A proline that follows two glycines marks one edge of the binding site on ferrous iron transport protein A from Chloroflexota. Beside this loop lie an exposed β-strand and helices bearing methionines and arginines.

Target sequence: MPFEEIFPLVQAAAGQEVRLVDINGGRRLTHRLVEMGLTPGVRFRILQNSGGPLLLAISDARIALGRGMADQMNVTVD

Starting minibinder, 78 residues: EPVGGDPLNFTFLWPADDPEIERRIRPLLGRMFELEKRIKRARREAKSPAEARRLSQEDVRRLRELIREAEAIARARQ

Backbone model:
């Protein structure tokens, strides 16, 4: 089993708790995610990933995230 | 608003423990899911980016409207 596997957020399963490792999108995408509190190192849980927008739980907020953005964010299982 | 001009690159947030917001947003998420599927199918079937835009043009407009509606609901309660 790999030590600390990193993978695109779009592939994460509902129920997983993950940590954001990096954002490999452009500057505008990165800025938007940081404004929402999605910075490298942050922890959150996947509430839903069934083929549509991903639903995330972070602190006292829920975030809907289009699959295109989720494909540009790398996470690891926390 | 979509990030980088791709309608599938969207994100928005709402409070985790507000059942009124959850109740109003949930049907919109379902519609967004169906529109993302239709847009992805159009992109797969198209012979060119211009054709993909043609095939998915109405679904993209509807997706943008749903995103704006969800964002307005989330902001109105904050």
């Amino acid at each position: 089993m790999p030590f600390e596997e990193i993978f695109p957020l779009v592939q994460a399963a509902a129920g997983q708790e993950v940590r954001l490792v990096d954002i490999n999108g452009g500057r505008r995408l990165t800025h938007r995610l940081v404004e929402m509190g999605l910075t490298p190192g942050v922890r959150f849980r996947i509430l839903q990933n069934s083929g549509g927008p991903l639903l995330l739980a972070i602190s006292d907020a829920r975030i809907a995230l289009g699959r295109g953005m989720a494909d540009q964010m790398n996470v690891t299982v926390d | 608003e979509p990030v980088g001009g791709d309608p599938l690159n969207f994100t928005f947030l709402w409070p985790a423990d507000d059942p009124e917001i959850e109740r109003r947003i949930r049907p919109l998420l379902g519609r967004m899911f169906e529109l993302e599927k239709r847009i992805k199918r159009a992109r797969r079937e198209a012979k060119s980016p211009a054709e993909a835009r043609r095939l998915s043009q109405e679904d993209v407009r509807r997706l943008r409207e749903l995103i704006r509606e969800a964002e307005a609901i989330a902001r109105a309660r904050q």

All structures and binding outcomes described here come from computation, with no experimental measurement behind them.

Initially, binder residues 10–16 pair their backbone with the target stretch from D60 to G66. The binder's first helix lies across target G51, G52, P53 and L55, while its V3 rests against target R28, L29, R32 and M69.

## Design 1: F12→I

The strand change F12→I is predicted to be neutral. Isoleucine keeps the backbone hydrogen bond to target A64 but no longer packs against it, and binder T11 loses contacts with target R32 and A64. The ring appears dispensable, and the starting sequence remains the working design.

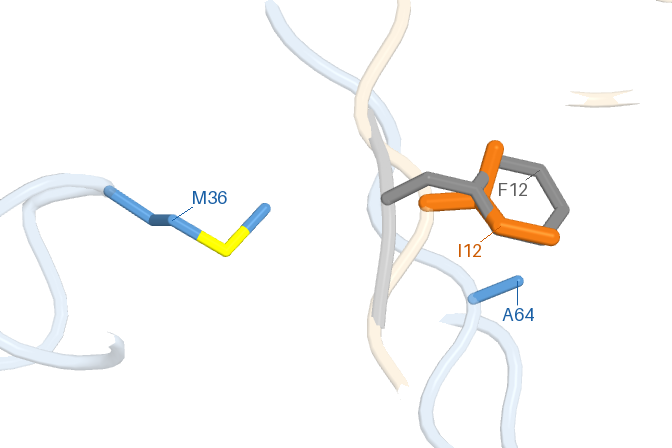
F12→I near target M36 and A64, with the old side chain gray, the new one orange and target residues blue. Only one of the repeated predictions is pictured each time, with dashes for its possible hydrogen bonds; the description keeps to bonds found in a majority of the models.

## Design 2: F10→W

F10→W comes out far ahead in the prediction. In the loop before the binder's strand, phenylalanine touches target P53 and G66. Tryptophan also reaches A64 and L65 while preserving the backbone bond to G66, and binder F33 gains contact with target P53. The larger ring probably fills the space between the target's loop and strand better. W10 is carried forward.

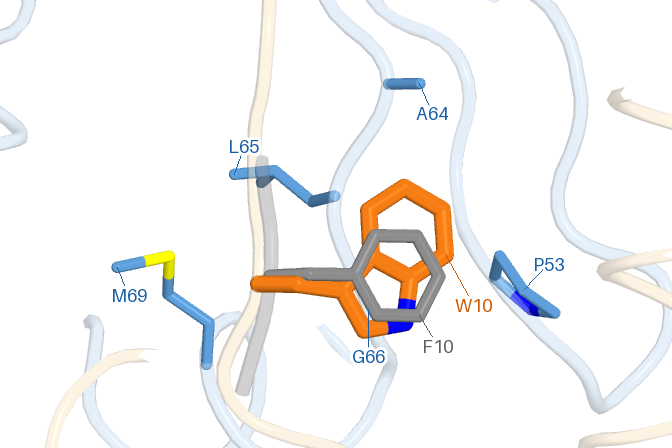
F10→W with target P53, A64, L65, G66 and M69.

## Design 3: E71→Y

In the binder's second helix, E71→Y underperforms in silico. A salt bridge to target R32 becomes a hydrogen bond, suggesting that a neutral hydroxyl suits this arginine less well than a carboxylate. Glutamate stays.

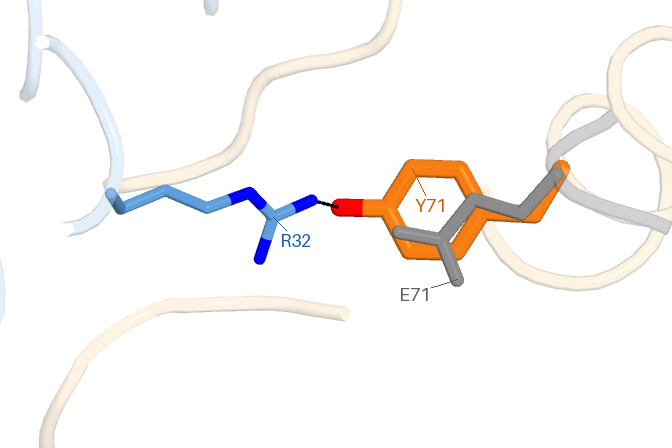
Binder E71→Y beside target R32.

## Design 4: L13→D

L13→D is predicted to be tolerated, without gain, and is not kept. Aspartate lies against target M36 and I63 as leucine does, although binder E36 loses its hydrogen bond to the target R67 backbone. This strand position seems not to require a hydrophobic side chain.

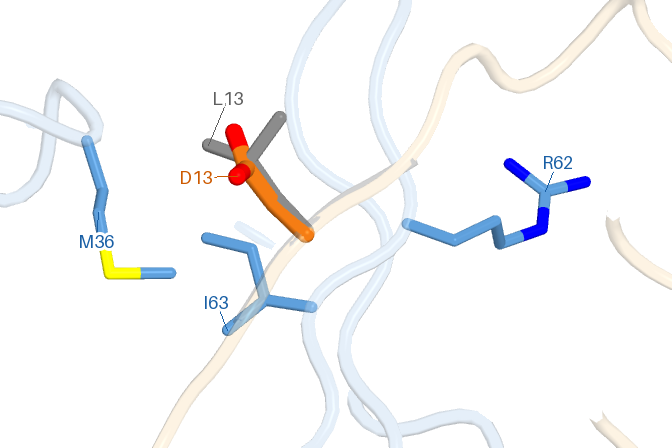
L13→D with target M36, R62 and I63.

## Design 5: W10→F/F33→H/K40→R

W10→F/F33→H/K40→R comes out level with the working design, which is retained. F10 gives up target A64 and L65, while H33 moves from target P53 to G51 and G52, bonding to the G52 backbone. R40, like lysine, places a positive charge near target R67. The helix changes may offset the loss of tryptophan, but their contributions are not separated here.

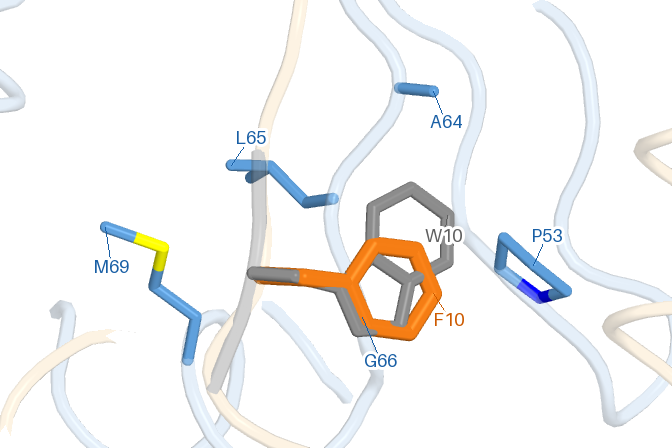
W10→F with target P53, A64, L65, G66 and M69.

## Design 6: E36→Y

The predicted effect of E36→Y is negative. From the first helix, glutamate lies against target P53 and hydrogen-bonds to the R67 backbone. Tyrosine exchanges both interactions for packing against R67, apparently a poor substitute, and is set aside.

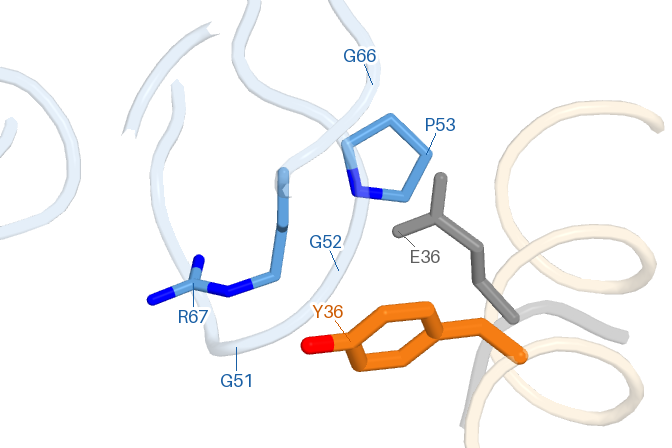
Binder E36→Y near target G52, P53, G66 and R67.

## Design 7: F33→H

Alone, F33→H is predicted to be neutral. Phenylalanine contacts target P53, whereas histidine spreads across S50 through P53 and bonds to the G52 backbone. These extra contacts bring no evident benefit, so the working design is unchanged.

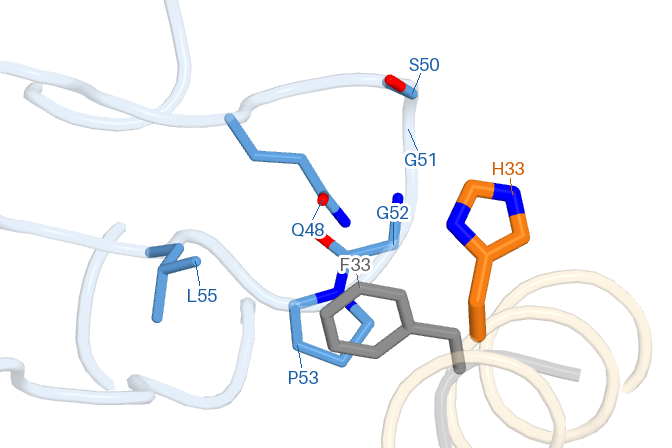
F33→H beside target S50, G51, G52 and P53.

## Design 8: W14→V

W14→V makes little difference in silico and is not adopted. Valine preserves the strand's packing and backbone bond with target R62 but loses A64, and binder A16 releases target D60. New interactions may compensate: binder E22, R26 and K40 engage target R62, Q48 and D71, respectively.

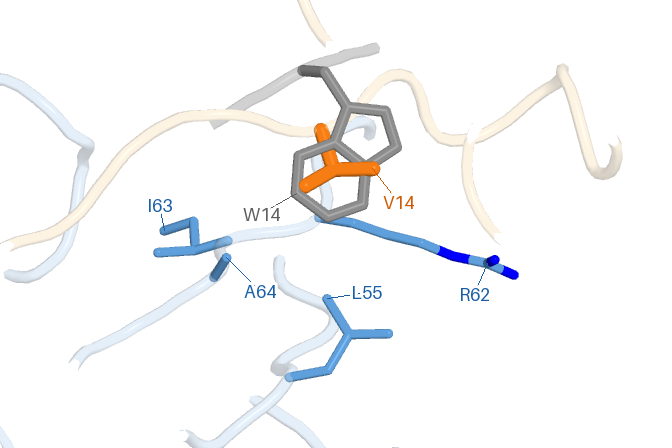
W14→V with target L55, R62, I63 and A64.

## Design 9: E36→L

E36→L is predicted to be severely damaging. The complex cannot be modelled with confidence, so leucine's contacts are unknown. Its side chain cannot reproduce glutamate's hydrogen bond to the target R67 backbone, a bond also missing with tyrosine, which may contribute. The binder keeps E36.

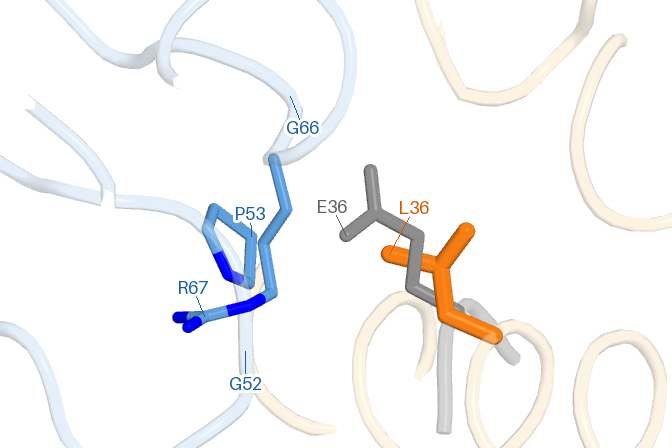
Binder E36→L with target G52, P53, G66 and R67.

## Design 10: T11→R/L13→H/E36→L

T11→R/L13→H/E36→L falls far behind in the prediction and is discarded. Again, no reliable binding arrangement emerges. In the working design, T11 nestles among target R32, M36, L65 and M69, and L13 touches M36 and I63. Arginine might crowd the threonine site, but E36→L alone is enough for a large loss, so neither strand change can be judged.

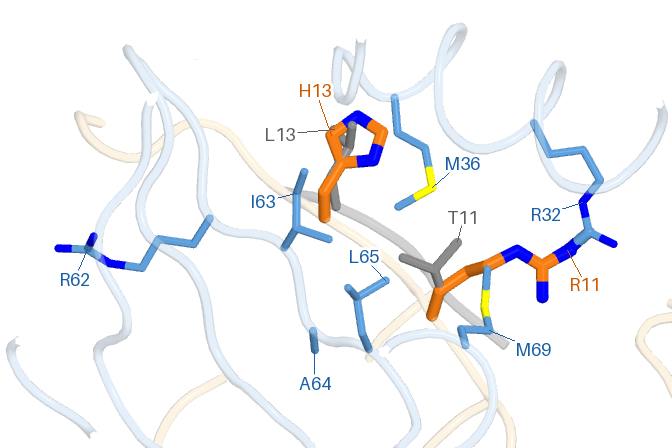
T11→R/L13→H with target R32, M36, I63, L65 and M69.

## Design 11: F33→E

F33→E strongly outperforms the working design in silico and is carried forward. Where phenylalanine meets only target P53, glutamate also contacts S50 and G52 and hydrogen-bonds to S50. Along the same helix, binder E22 forms a salt bridge with target R62, R26 bonds to target Q48, and K37 to the target S50 backbone. A carboxylate seems to suit this small, polar loop better than either ring.

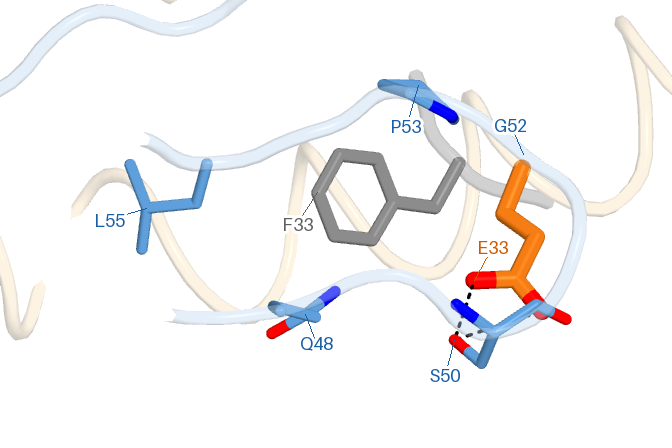
F33→E with target Q48, S50, G52 and P53.

## Design 12: F12→I/L13→K/K40→E

F12→I/L13→K/K40→E is predicted to be beneficial, and all three changes enter the working design. I12 maintains the backbone bond to target A64. K13 retains leucine's contacts with target M36 and I63, adds A61 and bonds to the M36 backbone, as suits a long aliphatic chain with a charged tip. Binder position 40 trades a salt bridge with target D71 for one with R67. Since F12→I alone is neutral in design 1, the other changes are likelier sources of the gain, though neither is isolated.

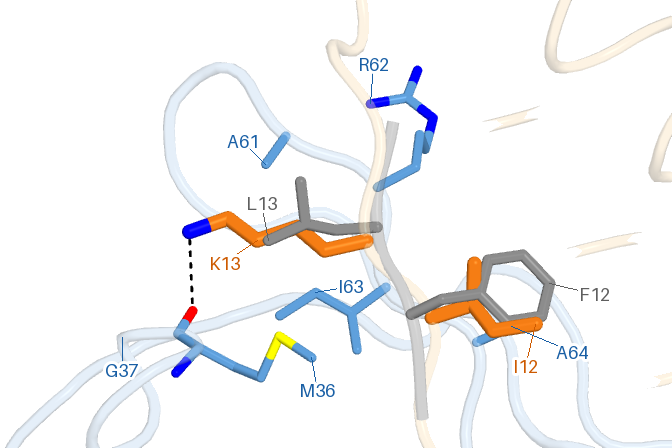
F12→I/L13→K with target M36, A61, I63 and A64.

## Design 13: E1→Q/W14→G/A46→G

The predicted effect of E1→Q/W14→G/A46→G is strongly negative, and none is kept. The binder shifts on the target, and Q1 lacks the backbone bond to target R32. G14 loses packing against target L55, R62 and A64 and pairs with D60 instead of R62. Binder position 46 has no stable target contact in either form. A flexible glycine in the strand is a plausible cause, but is not tested separately.

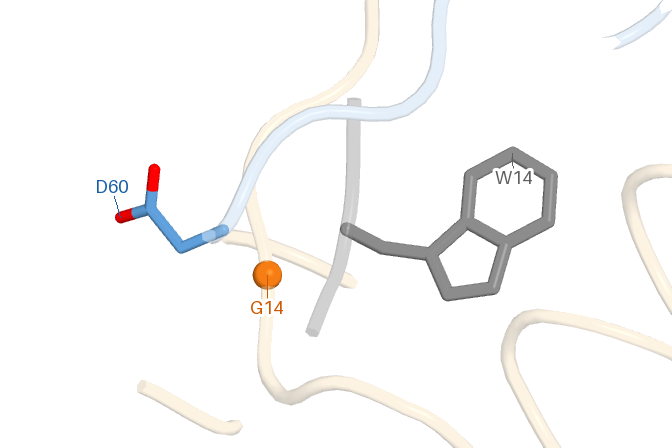
W14→G near target D60, with the old binder laid onto the new pose.

## Design 14: L8→K

L8→K is predicted to be highly deleterious, so leucine stays. Both residues make backbone bonds from the binder's loop to target G68 and M69, leaving no local explanation. Farther away, binder E36 and E40 lose their polar interactions with target R67, and binder L29 leaves P53 for A64, which may contribute.

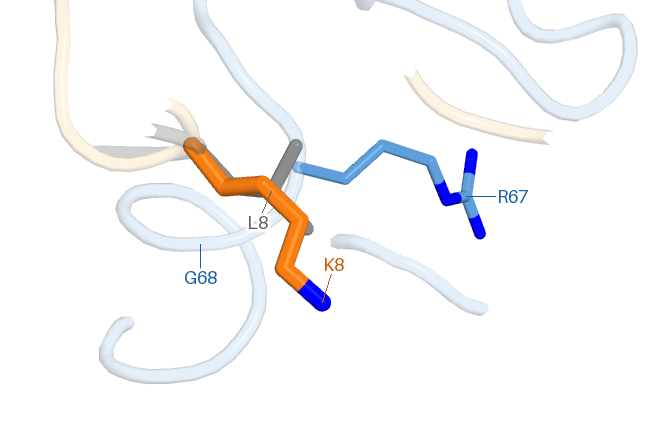
L8→K beside target R67 and G68.

## Design 15: E33→H

E33→H underperforms by a wide margin in silico and is dropped. Histidine again covers target S50 through P53 and bonds to the G52 backbone, but glutamate's bond to S50 disappears. Binder L29 and M32 also lose target P53. Together with designs 7 and 11, this suggests that the type of interaction matters more here than the extent of contact.

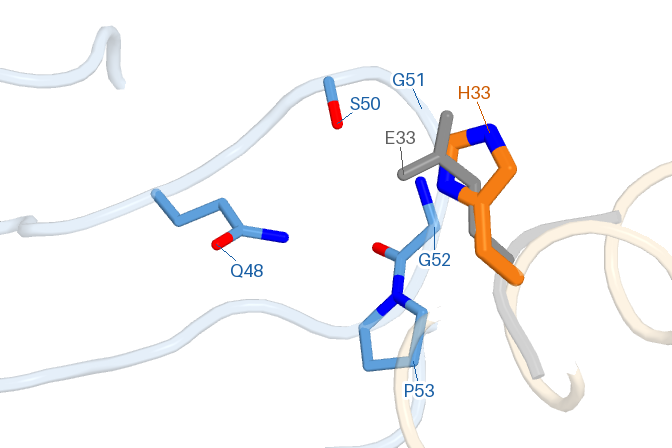
E33→H with target S50, G51, G52 and P53.

## Design 16: E1→P/P15→I/E36→S

E1→P/P15→I/E36→S comes out behind in the prediction and is not retained. P1 keeps the backbone bond to target R32, and position 15 only grazes target D60 and A61 either way. S36 scarcely reaches target P53 and lacks the R67 bond. That loss fits the other replacements of E36, although the accompanying changes could also matter.

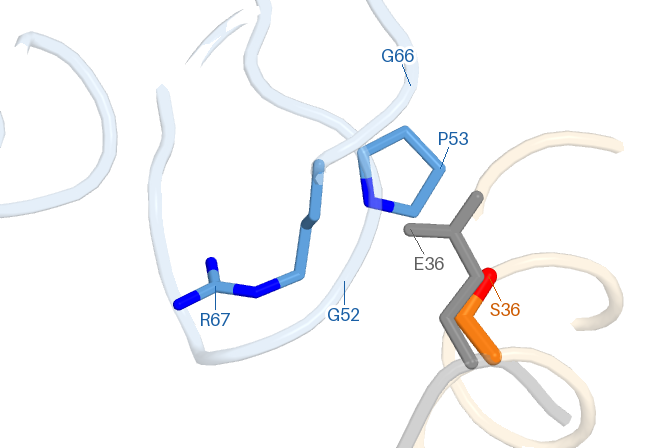
Binder E36→S near target G52, P53, G66 and R67.

## Design 17: R26→L

R26→L is predicted to be tolerated but offers no advantage, leaving the working design in place. Arginine's hydrogen bond from the first helix to target Q48 gives way to a glancing contact with L55, suggesting that this bond is dispensable.

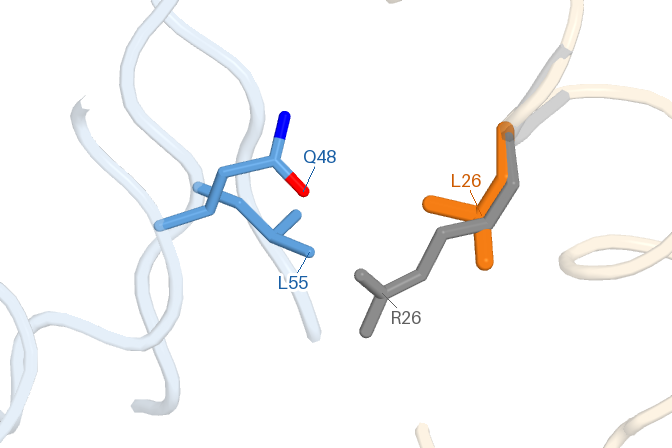
R26→L with target Q48 and L55.

## What the predictions favor

Design 12 is the best overall and is predicted to be far ahead of the start. It carries F10→W/F12→I/L13→K/F33→E/K40→E.

Final sequence: EPVGGDPLNWTIKWPADDPEIERRIRPLLGRMEELEKRIERARREAKSPAEARRLSQEDVRRLRELIREAEAIARARQ

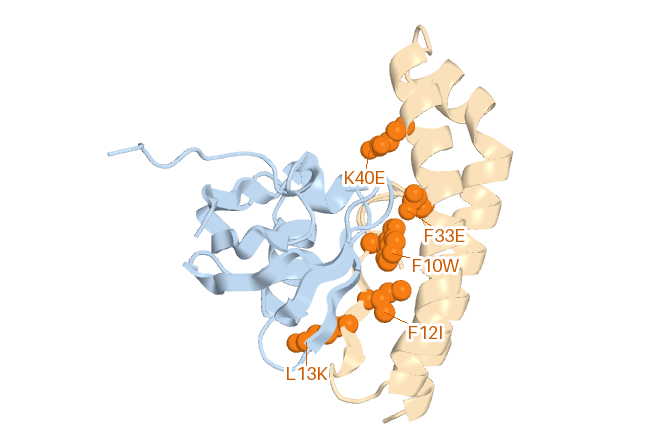
The final complex, with the target pale blue, the binder pale orange and side chains that differ from the start as orange spheres.

The predictions favor a binder that pairs its backbone along target D60–G66 and lays a helix over the P53 loop. The clearest side-chain preferences are tryptophan at binder position 10, spanning target P53 and A64–G66, glutamate at 33 for target S50, and glutamate at 36 for the target R67 backbone. Leucine is preferred to lysine at 8, and glutamate to tyrosine at 71, opposite target R32. Binder K13 and E40 are supported only as part of a combination.

Binder positions 12, 13 and 26 are more permissive, and 14 accepts valine. The predictions argue against rings at 33 and against tyrosine or leucine at 36. Serine at 36 and glycine at 14 also look best avoided, though that evidence comes only from combined changes.